# Side-chain replacements in a minibinder against a PTS EIIB domain

A binder for this site has to cover a greasy helical surface while accommodating the charged and polar groups around it. Burying leucine and methionine is generally favorable, but burying a charge without a partner is costly. The target is the PTS EIIB type-4 domain-containing protein from Erysipelotrichaceae bacterium, and the binder has 91 residues.

Target sequence: MRDIVYIRLDDRLVHGQIVAVWLNDMKCDVLCVIDDKAATNSLQQMLLRMAVPKSTNFELLTVEEGAKYLLEEIDEKIFLIVGEIETITRLVDLGVPIKEVNLGNLGNRSDRKQYTKAIWLSDTEKQEIEKLVARDIEVNVHLVPNEKKFSALEALK

Starting binder: DNTLILKSITITRAKSNVLRLTFSFVDDDGRDYVYVFFFSKDDDKEYIRDLIKVIRKLLKQLDDDDDDDDNDEIKKQARRVLKVLQELLNQ

Backbone model:
Amino acid sequence: MRDIVYIRLDDRLVHGQIVAVWLNDMKCDVLCVIDDKAATNSLQQMLLRMAVPKSTNFELLTVEEGAKYLLEEIDEKIFLIVGEIETITRLVDLGVPIKEVNLGNLGNRSDRKQYTKAIWLSDTEKQEIEKLVARDIEVNVHLVPNEKKFSALEALK
Amino acid sequence: DNTLILKSITITRAKSNVLRLTFSFVDDDGRDYVYVFFFSKDDDKEYIRDLIKVIRKLLKQLDDDDDDDDNDEIKKQARRVLKVLQELLNQ
């Protein structure tokens, strides 16, 4: 019932300059971050809230809290950030209607291979993307608002 | 279960009046977390005070651990950043 205008996957969650650019472009009412670890860690809560401009309405929620929040009958436009691909699957399983996810940043990690400049994926994460696409969820790579989206599956091969 | 270990804290100049403060953490599962803050050294005193509070909290947590040589380097980094931020408040 809240309107999810855009979903960004970014393993850094919120980092200042990118969020400021995106929020202005998308004209959203709320920046919502859904991540179980960040939502239950007081230091991460403090750091993330400081990274968000004070004029921006900000919600930091667990997956369970986030699903309930998004499904409420309130007329608000949501920019959603998640840190893990699995979080999208969990939200869908809880009944959140998701049609598109945009890969913004998934950084270098020892179990990941590079597929684009900003997108590194493990074999497990690749399989998670394939599962989302099999559920009719479009998965794109979209780094900045003014650049062209392209299919994550094409980026994988 | 949800513990963050500070790996580095650095402050650099982004523009003549803009500083960049970067925190790098790792959790017990090996996941990296990077937080980057940009602020004006002249116009953002309340924000600078909030950053000082975060750094003081981190230093207190590091002091509460048993003495560990790895923590000495991180404490030095954090104290250096703290000094820079405190000097900005005194201008």
């Amino acid at each position: 019932m809240r309107d999810i205008v855009y979903i960004r996957l970014d393993d850094r969650l919120v980092h200042g300059q990118i969020v400021a650019v995106w929020l202005n472009d998308m004209k959203c009412d709320v920046l919502c971050v859904i991540d179980d670890k960040a939502a239950t860690n007081s230091l991460q809560q403090m750091l993330l809230r400081m990274a968000v401009p004070k004029s921006t309405n900000f919600e930091l929620l667990t997956v369970e809290e986030g699903a309930k929040y998004l499904l409420e009958e309130i007329d608000e436009k949501i920019f959603l950030i998640v840190g893990e691909i699995e979080t999208i699957t969990r939200l869908v399983d809880l009944g959140v209607p998701i049609k598109e996810v945009n890969l913004g940043n998934l950084g270098n990690r020892s179990d990941r291979k590079q597929y684009t400049k900003a997108i590194w994926l493990s074999d497990t994460e690749k399989q998670e993307i394939e599962k989302l696409v099999a559920r009719d969820i479009e998965v794109n790579v979209h780094l900045v608002p003014n650049e062209k989206k392209f299919s994550a599956l094409e980026a994988l091969k | 279960d949800n513990t963050l270990i500070l790996k580095s804290i650095t402050i650099t100049r982004a523009k003549s009046n803009v500083l960049r403060l970067t925190f790098s953490f790792v959790d017990d599962d090996g996941r990296d977390y990077v937080y980057v803050f940009f602020f004006s050294k002249d116009d953002d005193k309340e924000y600078i005070r909030d950053l000082i509070k975060v750094i003081r909290k981190l230093l207190k947590q590091l002091d509460d651990d048993d003495d560990d040589d790895d923590n000495d380097e991180i404490k030095k980094q954090a104290r250096r950043v703290l000094k820079v931020l405190q000097e900005l408040l005194n201008q």

All structures and binding changes here are computed, with no measurement to confirm them.

In the starting model, aromatic residues on binder strands 2 and 3, together with helix 1, cover the target's Leu43, Met46, Leu47 and Met50. Salt bridges reach the target's Asp35, Lys37, Lys54 and Glu84. Every replacement is in the binder, and each mutant is compared with the reference, meaning the best design up to that point.

## p.Asn2Pro and p.Tyr35Trp

With p.Asn2Pro and p.Tyr35Trp together, predicted affinity falls. In the reference, the binder's loop residue Asn2 makes a backbone hydrogen bond to target Asn41, and Tyr35 on strand 3 lies against target Leu47 and Leu48. Proline restricts the backbone and tryptophan needs more room, but the mutant cannot be placed reliably on the target, so the cause stays open.

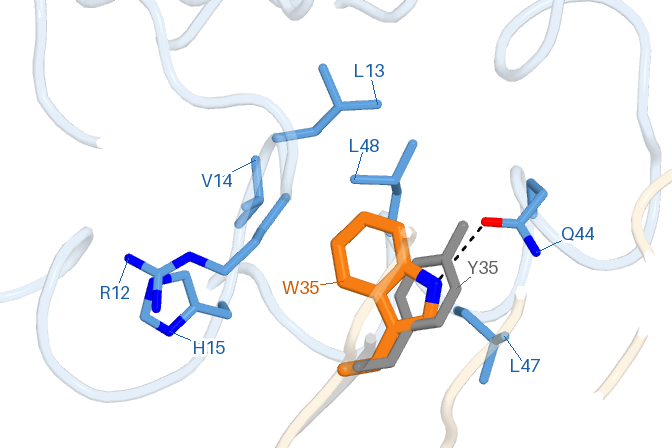
The p.Tyr35Trp site near target Gln44, Leu47 and Leu48, with the old side chain gray, the new one orange and target residues blue. These views use one predicted model apiece and draw its polar contacts as dashes; the text counts only contacts that most of the models share.

## p.Asp70Gln

The replacement p.Asp70Gln is predicted to boost binding, and this mutant becomes the reference. Position 70, in helix 2, has no lasting contact with the target in either form. Elsewhere, binder Tyr33 gains a hydrogen bond to target Asp35, and binder Asp27 and Tyr35 settle against target Lys37 and Gln44, while the backbone bonds to target Asn41 and Met50 disappear. Removing a charge from a very acidic stretch may help indirectly.

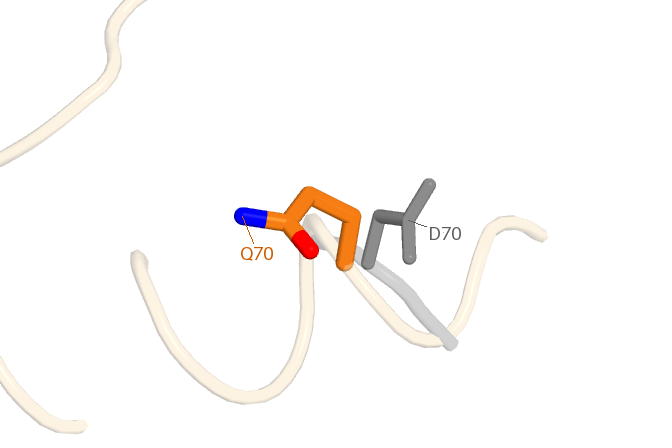
The p.Asp70Gln site, with the old binder overlaid on the new pose and no target residue close enough to draw.

## p.Val34Glu

Predicted affinity falls with p.Val34Glu. The strand 3 valine only grazes target Arg12, and glutamate forms no steady salt bridge in its place. The flanking binder residues Tyr33 and Tyr35 lose their newly gained contacts with target Asp35 and Gln44. Valine favors strands more than glutamate does, so it may help hold these tyrosines in position.

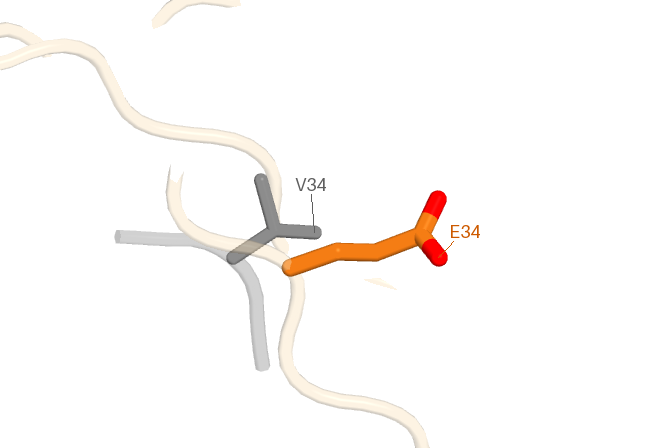
The p.Val34Glu site, with no target residue within drawing range.

## p.Leu4Gln

Introducing p.Leu4Gln is predicted to diminish binding. The binder's loop leucine rests on target Asn41 and Gln44, whereas glutamine leans on Lys37 and hydrogen-bonds to Gln44. Meanwhile, target Asp35 loses its bonds to binder Arg31 and Tyr33. The new hydrogen bond apparently does not repay these losses.

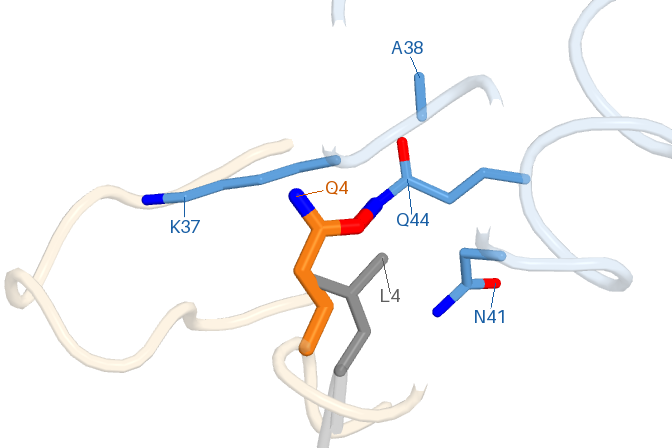
The p.Leu4Gln site with target Lys37, Asn41 and Gln44.

## p.Asp32Arg and p.Tyr33Arg

The strand 3 pair p.Asp32Arg and p.Tyr33Arg leaves predicted affinity about level, and the reference stays. Position 32 loses a marginal contact with target Asp11, and position 33 trades its hydrogen bond to target Asp35 for one to the Asp11 backbone. The salt bridge from binder Asp27 to target Lys37 goes, and binder Arg31 approaches the like-charged target Arg109. Gains and losses may cancel.

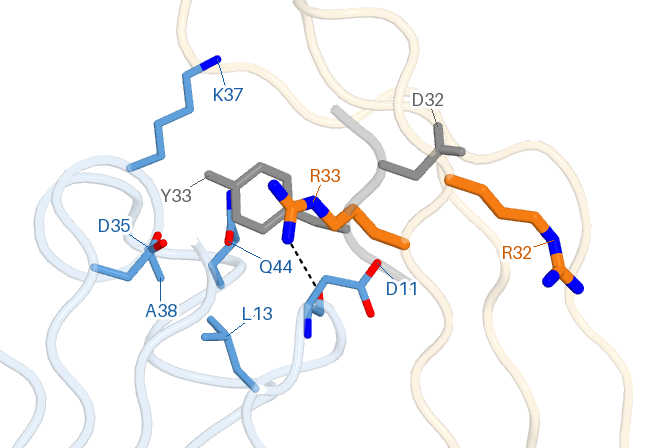
The p.Asp32Arg and p.Tyr33Arg sites with target Asp11, Asp35 and Lys37.

## p.Tyr33Gln and p.Asp50Phe

Combining p.Tyr33Gln with p.Asp50Phe makes predicted affinity fall sharply. Gln33 gives up the hydrogen bond to target Asp35 and merely brushes Arg12. On helix 1, Phe50 reaches target Met46 as well as Met50, but the binder shifts and its N-terminal loop loses contacts. The preceding mutant tolerates losing Tyr33, which casts some suspicion on the bulky phenylalanine, although neither replacement is tested alone.

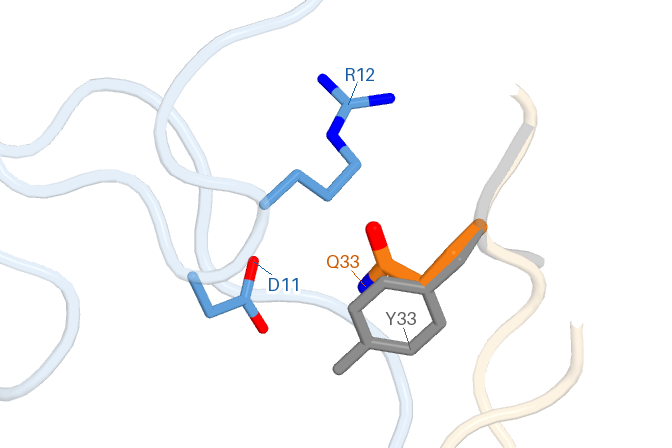
The p.Tyr33Gln site with target Asp11 and Arg12, the old binder overlaid on the new pose.

## p.Asp1Tyr and p.Asp32Asn

Together, p.Asp1Tyr and p.Asp32Asn are predicted to diminish binding. The binder's terminal Asp1 and strand residue Asp32 only skim target Thr40 and Asp11, respectively, and neither new side chain finds a steady partner. Binder Asn2 also loses a hydrogen bond to Thr40. Such small contact changes do not clearly explain the result.

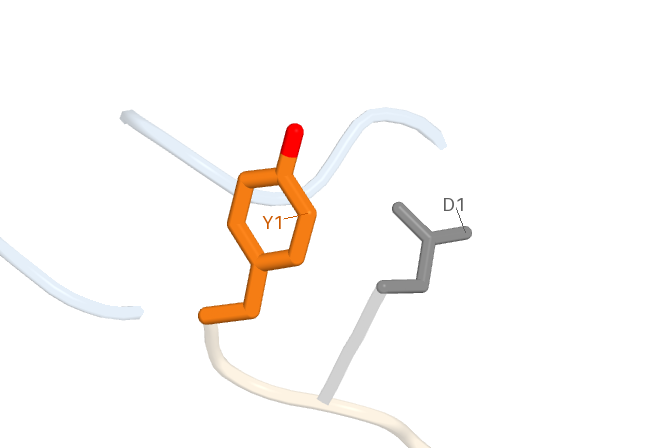
The p.Asp1Tyr site, with the old binder overlaid on the new pose and no target residue near enough to show.

## p.Tyr35Trp

On its own, p.Tyr35Trp causes a large fall in predicted affinity. Like tyrosine, tryptophan hydrogen-bonds to target Gln44 and covers Leu47 and Leu48, and it extends further to Arg12, Leu13 and Val14. Binder Asn2 loses a bond to the backbone of target Lys37. The larger ring may crowd the site despite touching more of it, which would also fit the earlier mutant containing Trp35.

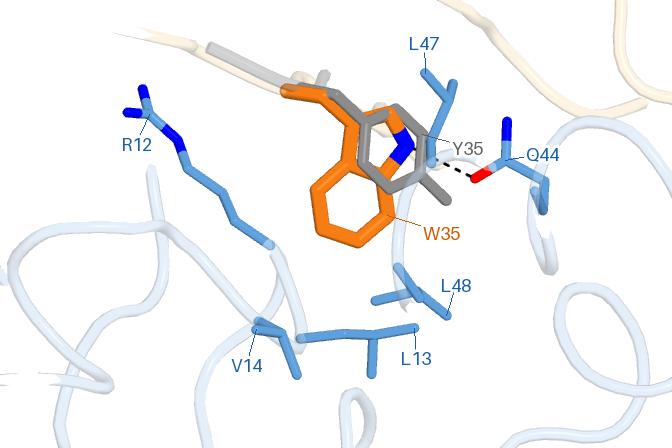
The p.Tyr35Trp site with target Arg12, Leu13, Val14, Gln44, Leu47 and Leu48.

## p.Leu58Thr and p.Lys76Glu

Predicted affinity rises with p.Leu58Thr and p.Lys76Glu, and both pass into the reference. The smaller threonine on helix 1 still touches target Leu43, while position 76 on helix 2 has no stable target contact before or after. Binder Leu4 gains packing on target Lys37 as Asn2 loses hydrogen bonds. The contacts offer no clear reason for the gain, and neither replacement can be credited separately.

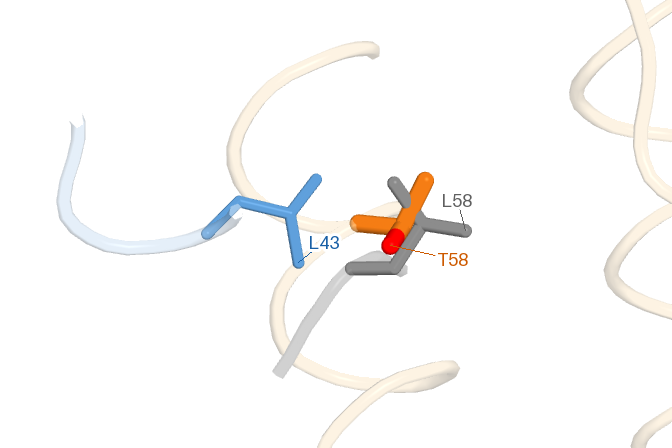
The p.Leu58Thr site with target Leu43.

## p.Leu51Gln

The helix 1 replacement p.Leu51Gln is predicted to diminish binding greatly. Glutamine still touches target Met50, but puts a polar amide where leucine offers a nonpolar surface. Binder Leu4, Phe25 and Tyr33 lose contacts with target Lys37, Gln44 and Asp35, respectively. This spread suggests that leucine also supports the packing of the binding face.

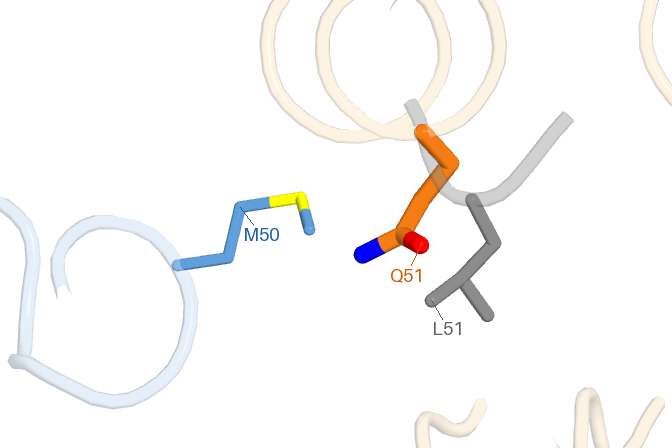
The p.Leu51Gln site with target Met50.

## p.Phe37Tyr

Predicted affinity barely moves with p.Phe37Tyr, which is not kept. The strand 3 ring stays on target Leu47 and Met50, gaining a hydrogen bond to the Leu47 backbone but losing touch with Ala51. The salt bridge between binder Arg31 and target Glu84 also goes. The hydroxyl seems to fit without adding a net benefit.

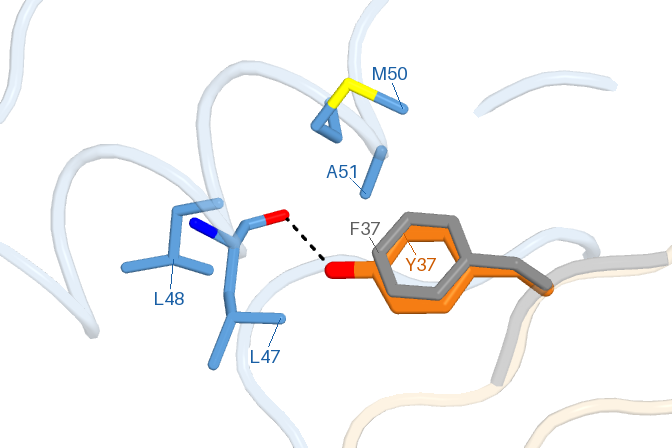
The p.Phe37Tyr site with target Leu47, Met50 and Ala51.

## p.Phe25Val and p.Leu51Gln

When p.Phe25Val accompanies p.Leu51Gln, predicted affinity falls steeply. In the reference, binder Phe25 on strand 2 spans target Leu43, Gln44 and Leu47, and Leu51 meets target Met50. No trustworthy bound arrangement emerges for the mutant. Valine would cover less surface, but Gln51 alone already carries a large penalty, so the share due to Val25 is unknown.

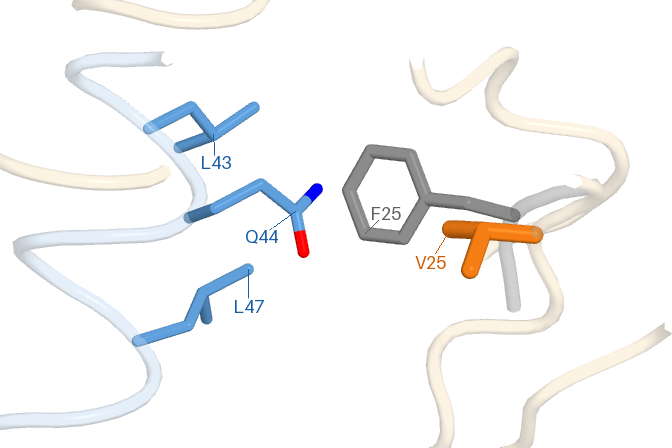
The p.Phe25Val site with target Leu43, Gln44 and Leu47, the mutant overlaid on the reference pose.

## p.Arg31Val and p.Phe37Val

The combination of p.Arg31Val and p.Phe37Val is predicted to diminish binding severely. Binder Arg31 had formed salt bridges with target Asp35 and Glu84, and Phe37 had covered target Leu47, Met50 and Ala51. The mutant's position on the target is uncertain. Valine supplies neither the charge nor the broad ring, so either loss, or both, could be responsible.

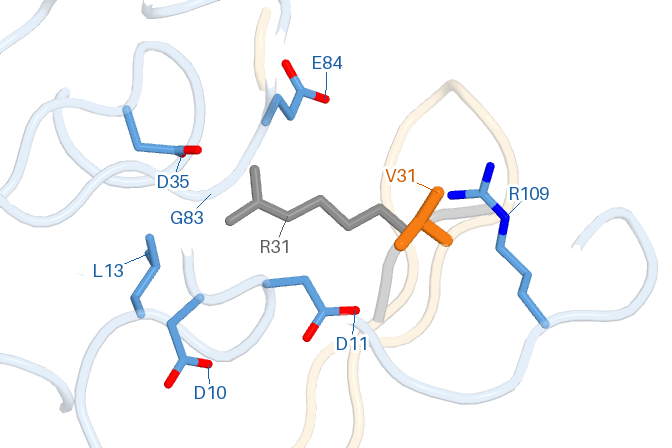
The p.Arg31Val site with target Asp35, Gly83 and Glu84, the mutant overlaid on the reference pose.

## p.Tyr47Leu

With p.Tyr47Leu, predicted affinity rises, giving a new reference. Both side chains lie against target Met50 from helix 1. Binder Val54 now reaches Met50 too, and Gln61 meets target Leu43, while Phe25 and Thr58 leave Leu43 and Lys57 leaves target Ser42. A compact aliphatic side chain may let the helix settle more closely around the methionine.

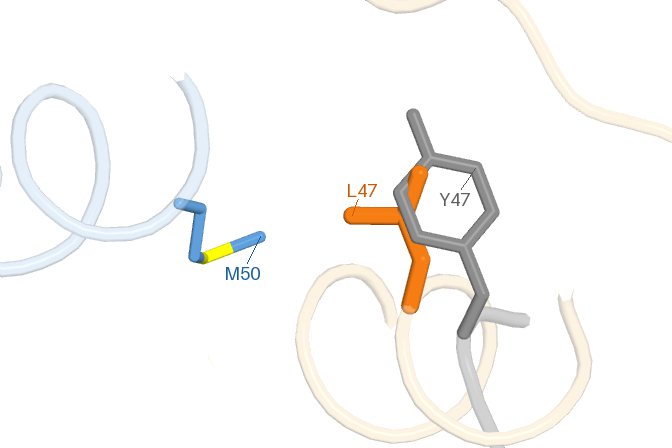
The p.Tyr47Leu site with target Met50.

## p.Ile55Val

The replacement p.Ile55Val has no clear effect on predicted affinity and is not retained. Neither residue at this helix 1 position makes steady contact with the target. Binder Phe25 and Lys57 regain target Leu43 and Ser42, evidently with little net effect.

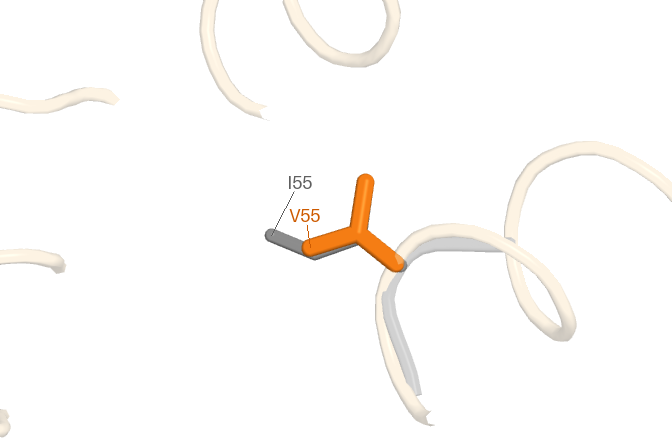
The p.Ile55Val site, with no target residue close enough to draw.

## p.Val18Ile

Predicted affinity is essentially unchanged by p.Val18Ile, so the reference stands. Both residues are branched, nonpolar and suited to strand 2, and neither engages the target steadily.

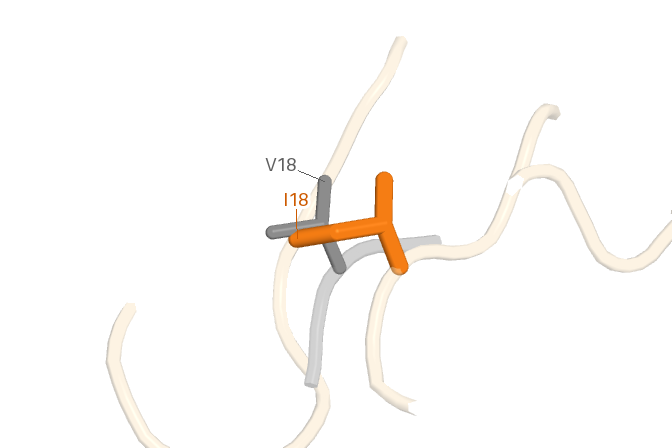
The p.Val18Ile site, with no target residue in range.

## p.Phe37Tyr with Leu47 present

In the binder carrying Leu47, p.Phe37Tyr leaves predicted affinity much the same and is not adopted. Tyrosine again exchanges contact with target Ala51 for a hydrogen bond to the backbone of target Leu47. The ring's retained packing probably matters more than the hydroxyl.

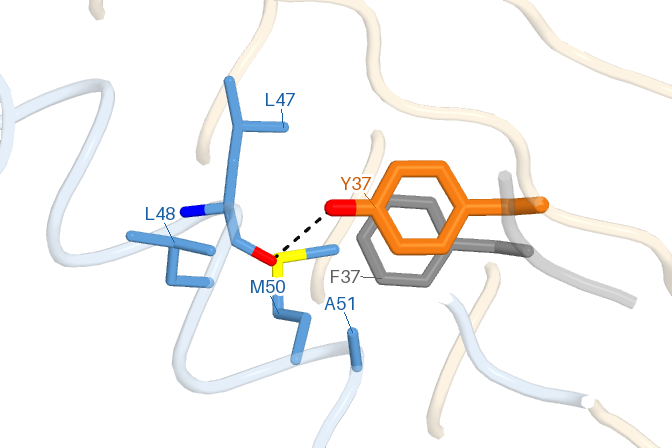
The p.Phe37Tyr site with target Leu47, Leu48, Met50 and Ala51.

## The resulting design and what the target favors

The best design overall carries p.Tyr47Leu, p.Leu58Thr, p.Asp70Gln and p.Lys76Glu. Its interface is modelled with confidence, and its predicted affinity is far above that of the starting binder.

Final binder: DNTLILKSITITRAKSNVLRLTFSFVDDDGRDYVYVFFFSKDDDKELIRDLIKVIRKTLKQLDDDDDDDQNDEIKEQARRVLKVLQELLNQ

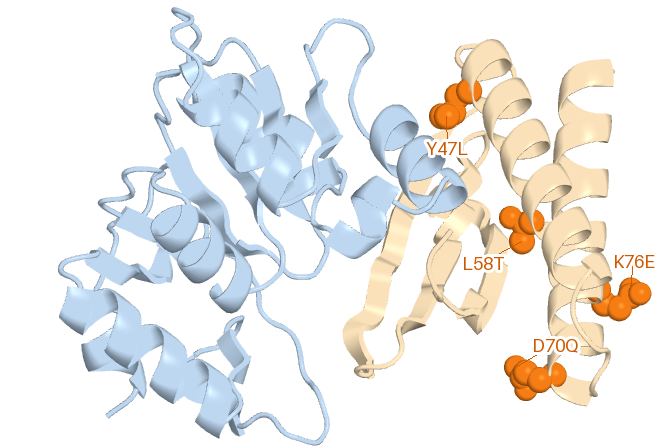
The whole final complex, with the target pale blue, the binder pale orange and side chains that differ from the start as orange spheres.

The predictions favor nonpolar cover for the target's Leu47 and Met50. Binder Phe23, Phe25, Tyr35 and Phe37 gather around Leu47, while binder Leu47, Leu51 and Val54 meet Met50. Single replacements support leucine at binder positions 4, 47 and 51, valine at 34, tyrosine at 35, and either phenylalanine or tyrosine at 37.

Around this patch, the models pair complementary charges: binder Arg31 with target Asp35 and Glu84, binder Asp27 and Asp29 with target Lys37, and binder Glu46 with target Lys54. None of these binder residues is tested alone. Away from the interface, glutamine is favored over aspartate at binder position 70.

The predictions argue against tryptophan at binder position 35, glutamine at 4 or 51, and glutamate at 34. Extra contacts or a new hydrogen bond do not by themselves raise predicted affinity, so side-chain size and polarity need to suit both the target surface and the binder's own fold.